# Side-chain substitutions in a minibinder against UPF0225 protein AUL38_09865

The binder covers a surface made mostly of loops and stretches of helix on its target, the UPF0225 protein AUL38_09865 from Actinomycetes. Prolines, alanines and a loop phenylalanine supply nonpolar surface, alongside arginines, an aspartate and other polar residues. All structures and binding outcomes described here are computational predictions, not experimental observations.

Target sequence: MSSSDLDATIPCPCGLGSPYAACCGPIHDGRPAPTASQLMRSRYSAFALGLSDYLLRSWHASTRPSELELDADTRWLRLIIESAEHGGPFDAAGTVTFAAIGRTPEGRFEQRERSRFVREGGNWFYVDGDEPQA

Starting design, a 77-residue minibinder: KKLKKLEYVTQLTKEQLEAFLKNPDEFATNVFWYIHGNADDEELRRLYARNAPFSYEYKKYEENGRYYMEFYFYYYN

Here is the predicted structure of the unmutated complex.
């Protein structure tokens, strides 16, 4: 399934205030993200939209799970990029620390992660993450 | 249709400059869409959405032991 099957006028879930078609949609359709932070935003949008194939494609092969099942009971509400180290347009590696706010039937929750990214062959890939320091 | 010009200046490390020189089209494309993808400007976001074609030139220079890159992008909106 490509992002062209989605209503392109929806607000992008990543929260930058643009329509999906002018934000994460092109990246979901194969345009390389220029930075680690933009890849992170595109992956957040993919989680919010249930785009598991994109999540697997944007995962570095060294750490990619064999399958990915998204939690149907989670609704993602907000992404906050807290910081980034490297990961710019001329870099080959970087990290992004973020907080993602979600909701389940049990209530609102926050997930924080420091995620590692690498750029190979002109494309950024998610590698892994850990819990950021307090 | 009017031709537009966009200038972008940035500082690079020596390693980044060497990487750029090996693959200039790749990095210039990366920079062009980085600028437009983060712009708080609807016109630039529309260019991004339609994958607008562009051409570019660049000029590199060194000043006080630092390396700089000046990009000049040309496109129609």
């Amino acid at each position: 399934m490509s992002s062209s099957d989605l209503d392109a006028t929806i607000p992008c879930p990543c929260g930058l205030g643009s329509p999906y078609a002018a934000c994460c949609g092109p990246i979901h359709d194969g345009r390389p993200a220029p930075t680690a932070s933009q890849l992170m935003r595109s992956r957040y949008s993919a989680f919010a939209l249930g785009l598991s194939d994109y999540l697997l494609r944007s995962w570095h092969a060294s750490t990619r799970p064999s399958e990915l099942e998204l939690d149907a009971d989670t609704r993602w509400l907000r992404l906050i990029i807290e910081s980034a180290e490297h990961g710019g347009p001329f870099d080959a590696a970087g990290t992004v620390t973020f907080a993602a706010i979600g909701r389940t039937p049990e209530g609102r929750f926050e997930q924080r992660e420091r995620s590692r990214f690498v750029r190979e062959g002109g494309n950024w890939f998610y590698v892994d993450g850990d819990e950021p320091q307090a | 249709k009017k031709l537009k010009k966009l200038e972008y200046v940035t500082q690079l490390t020596k390693e980044q400059l060497e990487a750029f020189l090996k693959n200039p089209d790749e990095f210039a494309t990366n920079v062009f869409w980085y600028i437009h993808g983060n712009a708080d400007d609807e016109e630039l976001r529309r260019l991004y959405a339609r994958n607008a074609p562009f051409s570019y030139e660049y000029k590199k220079y060194e000043e006080n032991g630092r390396y700089y890159m000046e990009f000049y992008f040309y496109y129609y909106n």

At the start, binder residues Thr10 and Leu12 (strand 1), Gln16 (helix 1), Phe27 and Val31 (helix 2) and Phe71 (strand 3) surround target Phe90. Helix 2 also meets target Pro34, Thr35, Pro89 and Arg119, while helix 3 lies against target Ser18, Ala22, Cys23, Pro26 and Arg31. Every substitution below is in the binder.

## Trial 1. Positions 16, 20 and 34

With phenylalanine in place of Gln16, histidine in place of Phe20 and leucine in place of Tyr34, the design ranks lower than the start. Gln16 touches target Phe90 and hydrogen-bonds to target Asp91, its helix 1 neighbour Phe20 grazes Phe90, and Tyr34 in helix 2 covers target Pro34, Thr35 and Pro89. The variant cannot be placed reliably on the target, and no one substitution can be blamed.

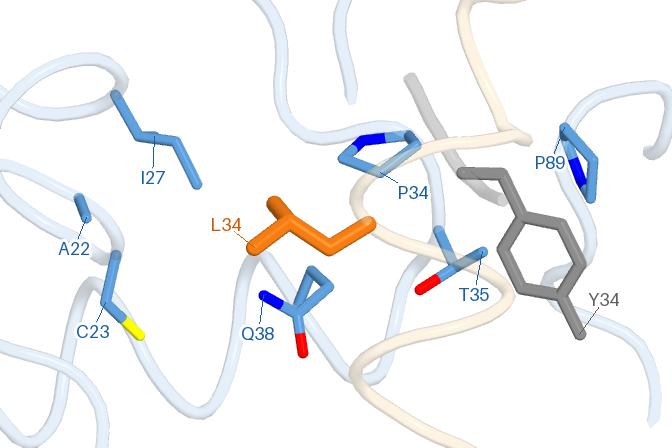
Leucine in place of Tyr34 near target Pro34, Thr35 and Pro89, with the old side chain gray, the new one orange and target residues blue. These views use one predicted model apiece and draw its polar contacts as dashes; a bond that most other predictions lack is treated as absent in the text.

## Trial 2. Positions 48, 50 and 71

Glutamate in place of both Tyr48 and Arg50, with arginine in place of Phe71, is predicted to impair binding. In helix 3, Tyr48 rests against target Ala22, Cys23, Pro26 and Arg31, while Arg50 only brushes the last of these. Phe71 contacts target Phe90. The new binding mode is uncertain, but exchanging two interface rings for charged groups plausibly costs nonpolar packing.

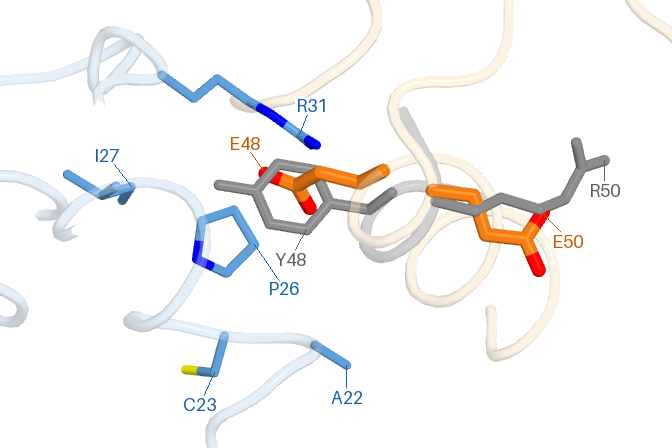
Glutamates in place of Tyr48 and Arg50, overlaid on the earlier pose near target Ala22, Pro26 and Arg31.

## Trial 3. Position 51

Histidine in place of Asn51 comes out behind the start in the prediction. The asparagine sits in a loop against target Arg31. A bulkier ring may fit poorly there, although no dependable pose is available to show this.

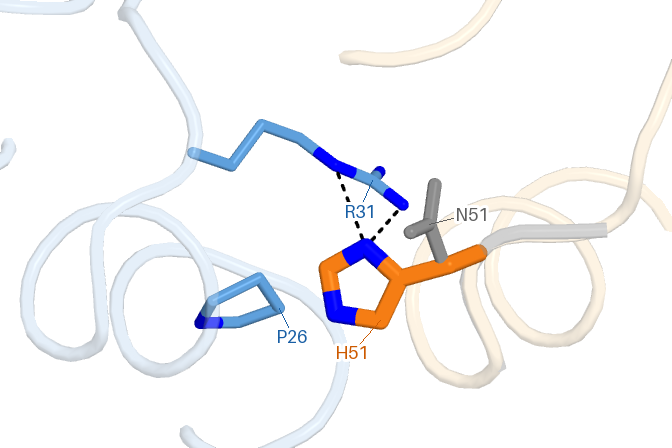
Histidine in place of Asn51, with target Pro26 and Arg31.

## Trial 4. Position 33

Threonine in place of Trp33 ranks worse. This helix 2 tryptophan only skims target Arg31 and Pro34, and the variant's placement is unclear, so contacts explain little. A β-branched threonine may be less suited to the helix.

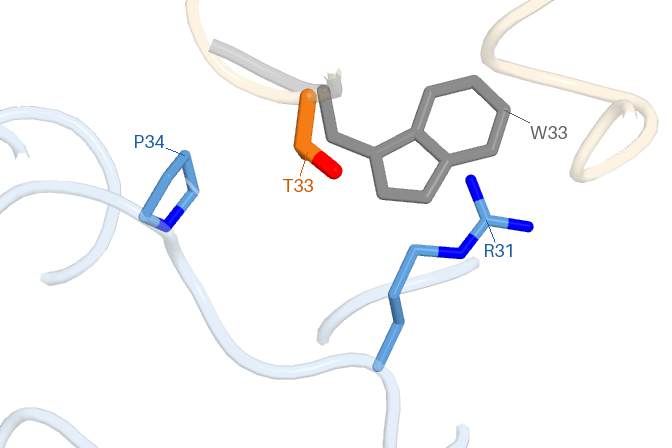
Threonine in place of Trp33, with target Arg31 and Pro34.

## Trial 5. Positions 16, 49 and 51

A variant with leucine in place of Gln16, phenylalanine in place of Ala49 and tyrosine in place of Asn51 is expected to be a weaker binder. Leucine cannot reproduce the glutamine's hydrogen bond to target Asp91. The two rings add bulk where Ala49, in helix 3, meets target Ala22 and Asn51 meets target Arg31. Any of these could matter, and the complex is too uncertain to distinguish them.

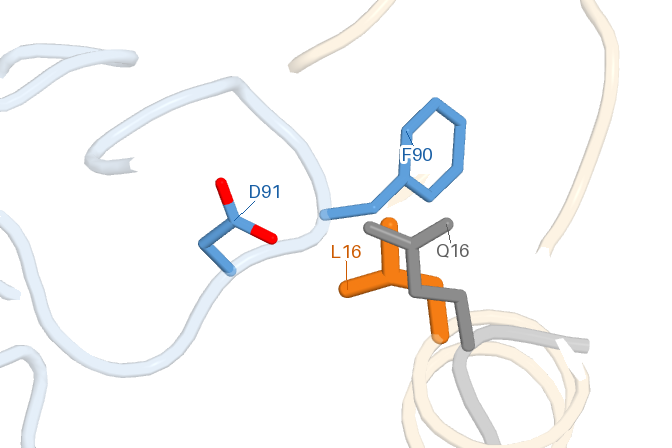
Leucine in place of Gln16, overlaid on the earlier pose beside target Phe90 and Asp91.

## Trial 6. Position 33

Glutamate in place of Trp33 ranks lower than the start. No trustworthy pose shows what replaces the light contacts with target Arg31 and Pro34. Because glutamate suits helices, loss of the large ring is a likelier common explanation for this trial and trial 4 than helix preference.

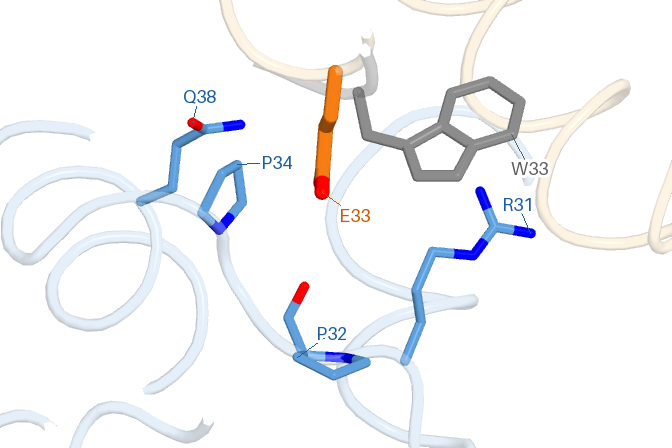
Glutamate in place of Trp33, superimposed on the earlier pose near target Arg31, Pro32 and Pro34.

## Trial 7. Position 34

Putting glutamate in place of Tyr34 is predicted to impair binding. The tyrosine lies across target Pro34, Thr35 and Pro89, and aromatic faces generally pair well with proline rings. A carboxylate probably suits this patch poorly, though its actual contacts are unresolved.

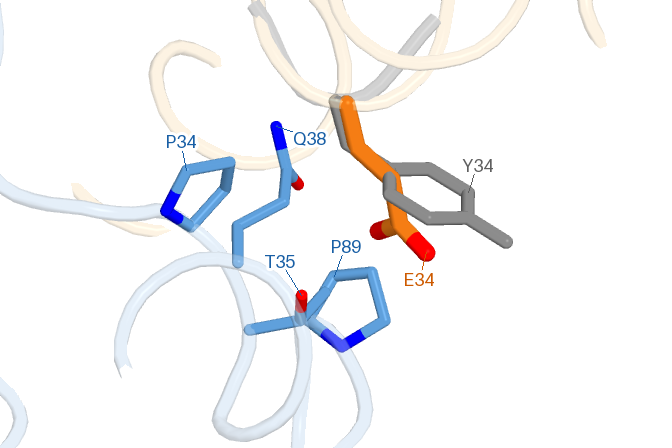
Glutamate in place of Tyr34, overlaid on the earlier pose with target Pro34, Thr35 and Pro89.

## Trial 8. Position 71

With tyrosine in place of Phe71, the design ranks worse. The strand 3 phenylalanine belongs to the cluster around target Phe90. The variant has no settled pose, but its added hydroxyl may lack room or a hydrogen-bond partner there.

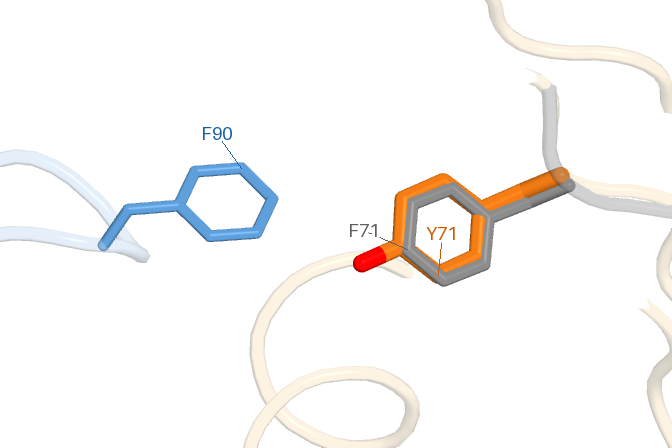
Tyrosine in place of Phe71, beside target Phe90.

## Trial 9. Positions 34, 37 and 49

Valine in place of Tyr34, leucine in place of Gly37 and glycine in place of Ala49 together come out behind in the prediction. They remove the ring covering target Pro34, Thr35 and Pro89, add bulk where helix 2 just reaches target Gln38, and delete the methyl group facing target Ala22. The resulting pose is unreliable, and the effects cannot be separated.

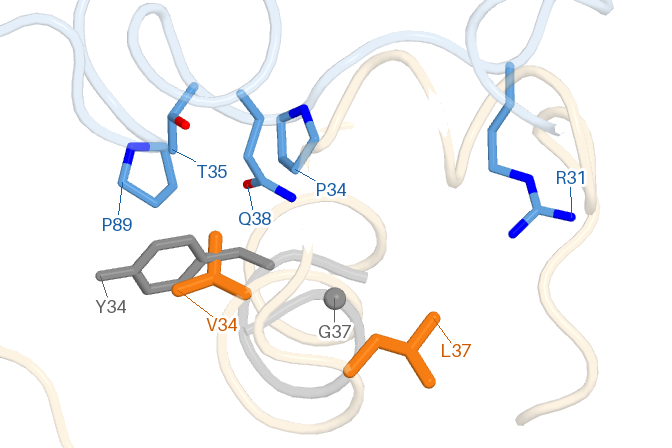
Valine in place of Tyr34 and leucine in place of Gly37, overlaid on the earlier pose near target Pro34, Gln38 and Pro89.

## Trial 10. Position 16

Glutamate in place of Gln16 is expected to give a weaker binder. The shape is nearly unchanged, but an amide that can donate a hydrogen bond to target Asp91 becomes a negatively charged group. Repulsion is a reasonable inference, although the variant cannot be positioned with confidence.

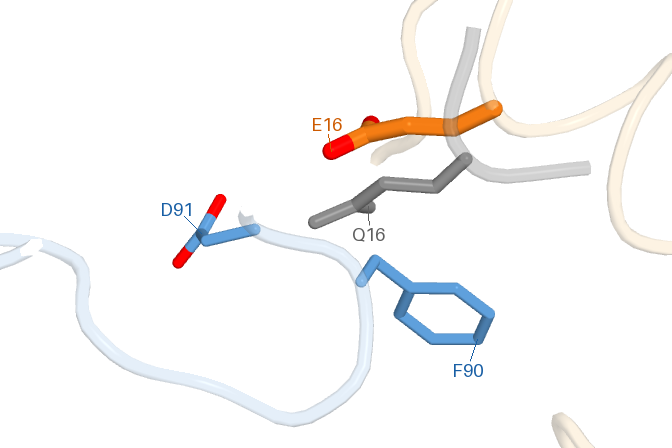
Glutamate in place of Gln16, with target Phe90 and Asp91.

## Trial 11. Position 45

Phenylalanine in place of Arg45 ranks lower, leaving the start as the best design so far. The arginine reaches from helix 3 to target Ser18. The ring's contacts are undetermined, but it lacks the flexibility and polarity that may suit this loop serine.

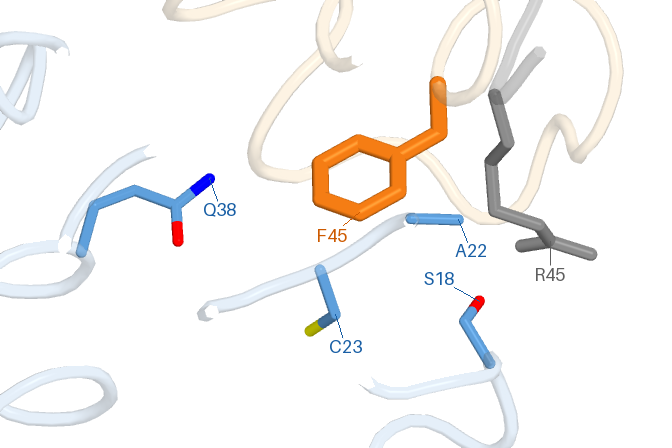
Phenylalanine in place of Arg45, near target Ser18, Ala22 and Cys23.

## Trial 12. Position 27

Tyrosine in place of Phe27 ranks higher than the start and is carried forward. The helix 2 ring keeps its contacts with target Phe90 and Arg119, adds one with target Pro89, and now hydrogen-bonds to Arg119. Binder Arg45 also gains contact with target Ala22. The hydroxyl probably helps because it finds a polar partner while the aromatic packing is preserved.

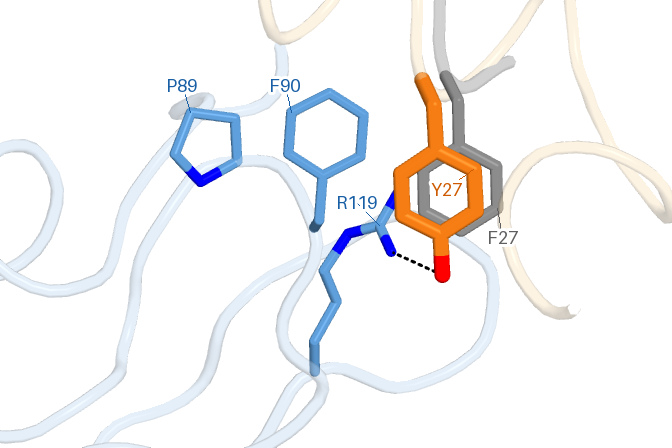
Tyrosine in place of Phe27, with target Pro89, Phe90 and Arg119.

## Trial 13. Position 34

Glutamine in place of Tyr34 ranks far worse than the best design so far. No credible pose replaces the tyrosine's packing against target Pro34, Thr35 and Pro89. Since glutamine is neutral, the missing ring explains this trial and trial 7 better than charge alone does.

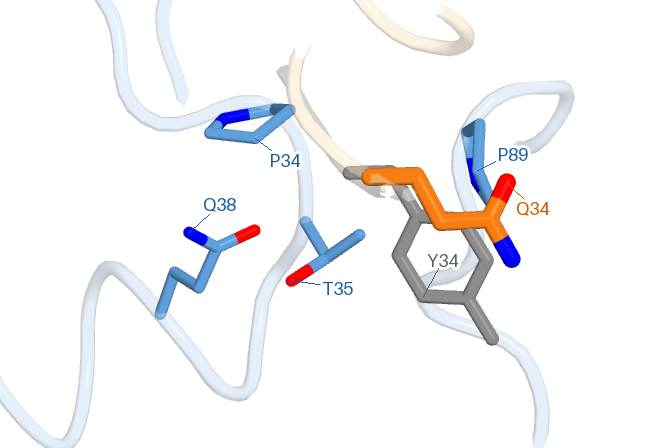
Glutamine in place of Tyr34, superimposed on the earlier pose near target Pro34, Thr35 and Pro89.

## Trial 14. Position 48

With valine in place of Tyr48, the design comes out far behind in the prediction. Tyr48 spans target Ala22, Cys23, Pro26 and Arg31. It also hydrogen-bonds to the Cys23 backbone and, through its own backbone, to Arg31. Valine is probably too short to cover this surface, and the variant has no well-defined placement.

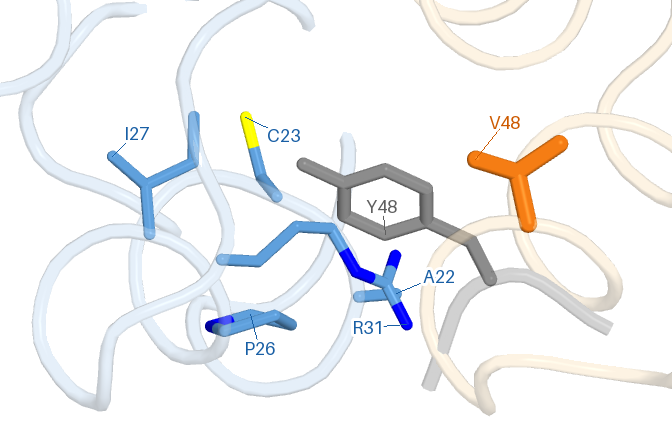
Valine in place of Tyr48, with target Ala22, Cys23, Pro26 and Arg31.

## Trial 15. Position 48

Tryptophan in place of Tyr48 is predicted to improve binding greatly, and it joins Tyr27 in the best design so far. The indole retains the tyrosine's packing partners and hydrogen bonds and also reaches target Ile27. Together with the valine result, this suggests a site that favors a broad ring able to donate a hydrogen bond.

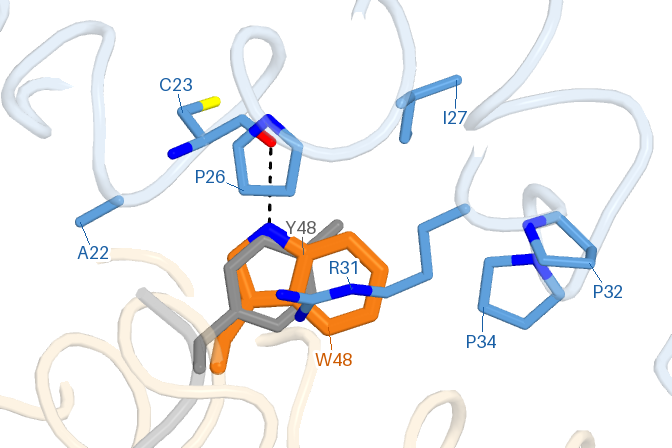
Tryptophan in place of Tyr48, with target Cys23, Pro26, Ile27 and Arg31.

## Trial 16. Positions 30, 47 and 69

The combination of isoleucine in place of Asn30, valine in place of Leu47 and leucine in place of Met69 ranks better, and all three are kept. In helix 2, Asn30 touches target Pro89, whereas Ile30 contacts target Pro34 as well. Leu69 in strand 3 meets target Phe90, where the methionine has no consistent contact. Neither residue at position 47, in helix 3, engages the target steadily.

Elsewhere, binder Trp33 settles against target Arg31 and Pro32, and binder Asn38 against target Gln38. Target Arg119 loses its salt bridge with binder Glu26 and its packing with binder Tyr27. The added nonpolar contact may outweigh these losses, but no single substitution can be credited.

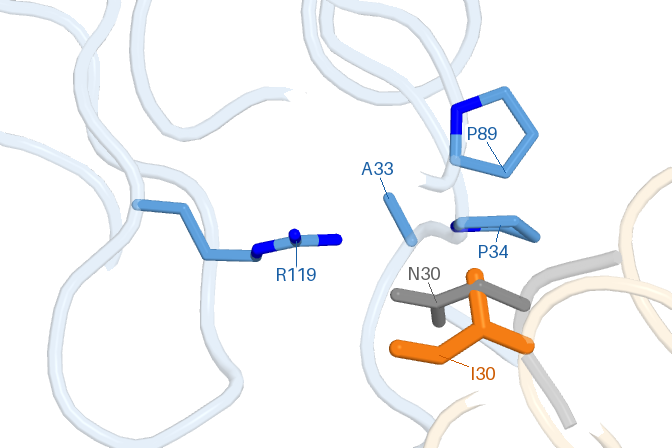
Isoleucine in place of Asn30, near target Pro34, Pro89 and Arg119.

## Trial 17. Positions 12, 49 and 51

Lysine in place of both Leu12 and Asn51, with glycine in place of Ala49, is expected to make a much weaker binder. Leu12 contacts target Phe90, Ala49 target Ala22, and Asn51 target Arg31. With the pose uncertain, possible causes include a charge in the nonpolar cluster, a loosened helix 3 and repulsion from Arg31.

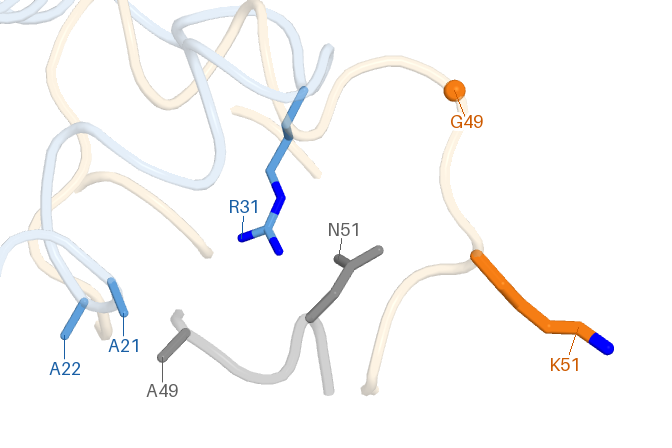
Glycine in place of Ala49 and lysine in place of Asn51, overlaid on the earlier pose near target Ala21, Ala22 and Arg31.

## Trial 18. Position 20

Arginine in place of Phe20 ranks far lower. Although marginal at the starting interface, this helix 1 ring rests against target Phe90 in the best design so far. A charged side chain may disrupt that cluster or the binder's own core, and no reliable complex emerges.

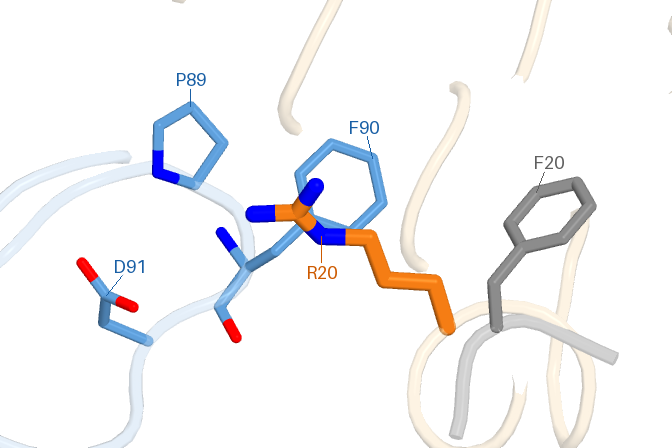
Arginine in place of Phe20, superimposed on the earlier pose with target Pro89, Phe90 and Asp91.

## Trial 19. Position 27

Histidine in place of Tyr27 comes out far behind the best design so far in the prediction. Both rings touch target Phe90, and binder Trp48 even gains a hydrogen bond to the backbone of target Ala22, so the contacts do not explain the drop. The smaller, more polar imidazole may enclose Phe90 less well.

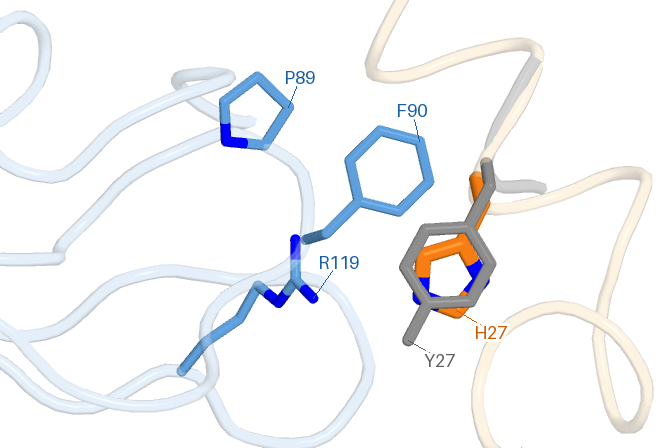
Histidine in place of Tyr27, with target Pro89, Phe90 and Arg119.

## The final design

The best design overall comes from trial 16 and ranks far higher than the start, with a confidently predicted interface. It carries tyrosine in place of Phe27, isoleucine in place of Asn30, valine in place of Leu47, tryptophan in place of Tyr48 and leucine in place of Met69.

Final sequence: KKLKKLEYVTQLTKEQLEAFLKNPDEYATIVFWYIHGNADDEELRRVWARNAPFSYEYKKYEENGRYYLEFYFYYYN

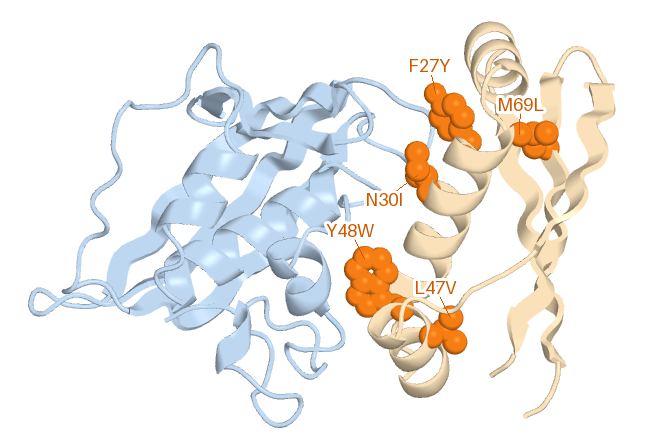
The whole final complex, with the target pale blue, the binder pale orange and side chains that differ from the start as orange spheres.

## What this target wants from a binder

The predictions favor a largely nonpolar pocket around target Phe90, formed by binder Thr10, Leu12, Gln16, Phe20, Tyr27, Val31, Leu69 and Phe71. Polar groups appear useful only at particular spots. Position 16 prefers an amide to an acid beside target Asp91, and tyrosine outranks phenylalanine at 27 but not at 71. Contacts with target Arg119 are absent from the final design and appear dispensable.

Along helix 2, the favored arrangement sets binder Ile30, Trp33 and Tyr34 against the surface formed by target Pro32, Pro34 and Pro89. Single substitutions support keeping both aromatic rings, whereas Ile30 is tested only in combination. The backbone of binder Gly37 and the side chain of binder Asn38 hydrogen-bond to target Gln38.

On helix 3, the predictions strongly favor tryptophan at 48, which in the final design covers target Ala22, Pro26, Ile27, Arg31 and Pro34 and hydrogen-bonds to the backbone of target Cys23. Polar or small residues flank it. Binder Arg45 hydrogen-bonds to target Ser18 and the backbone of target Ala22, binder Ala49 touches that alanine, and binder Asn51 meets target Arg31.

The predictions argue against new charges around target Phe90, smaller nonaromatic residues at binder positions 33, 34 and 48, histidine at 27 or 51, and phenylalanine at 45.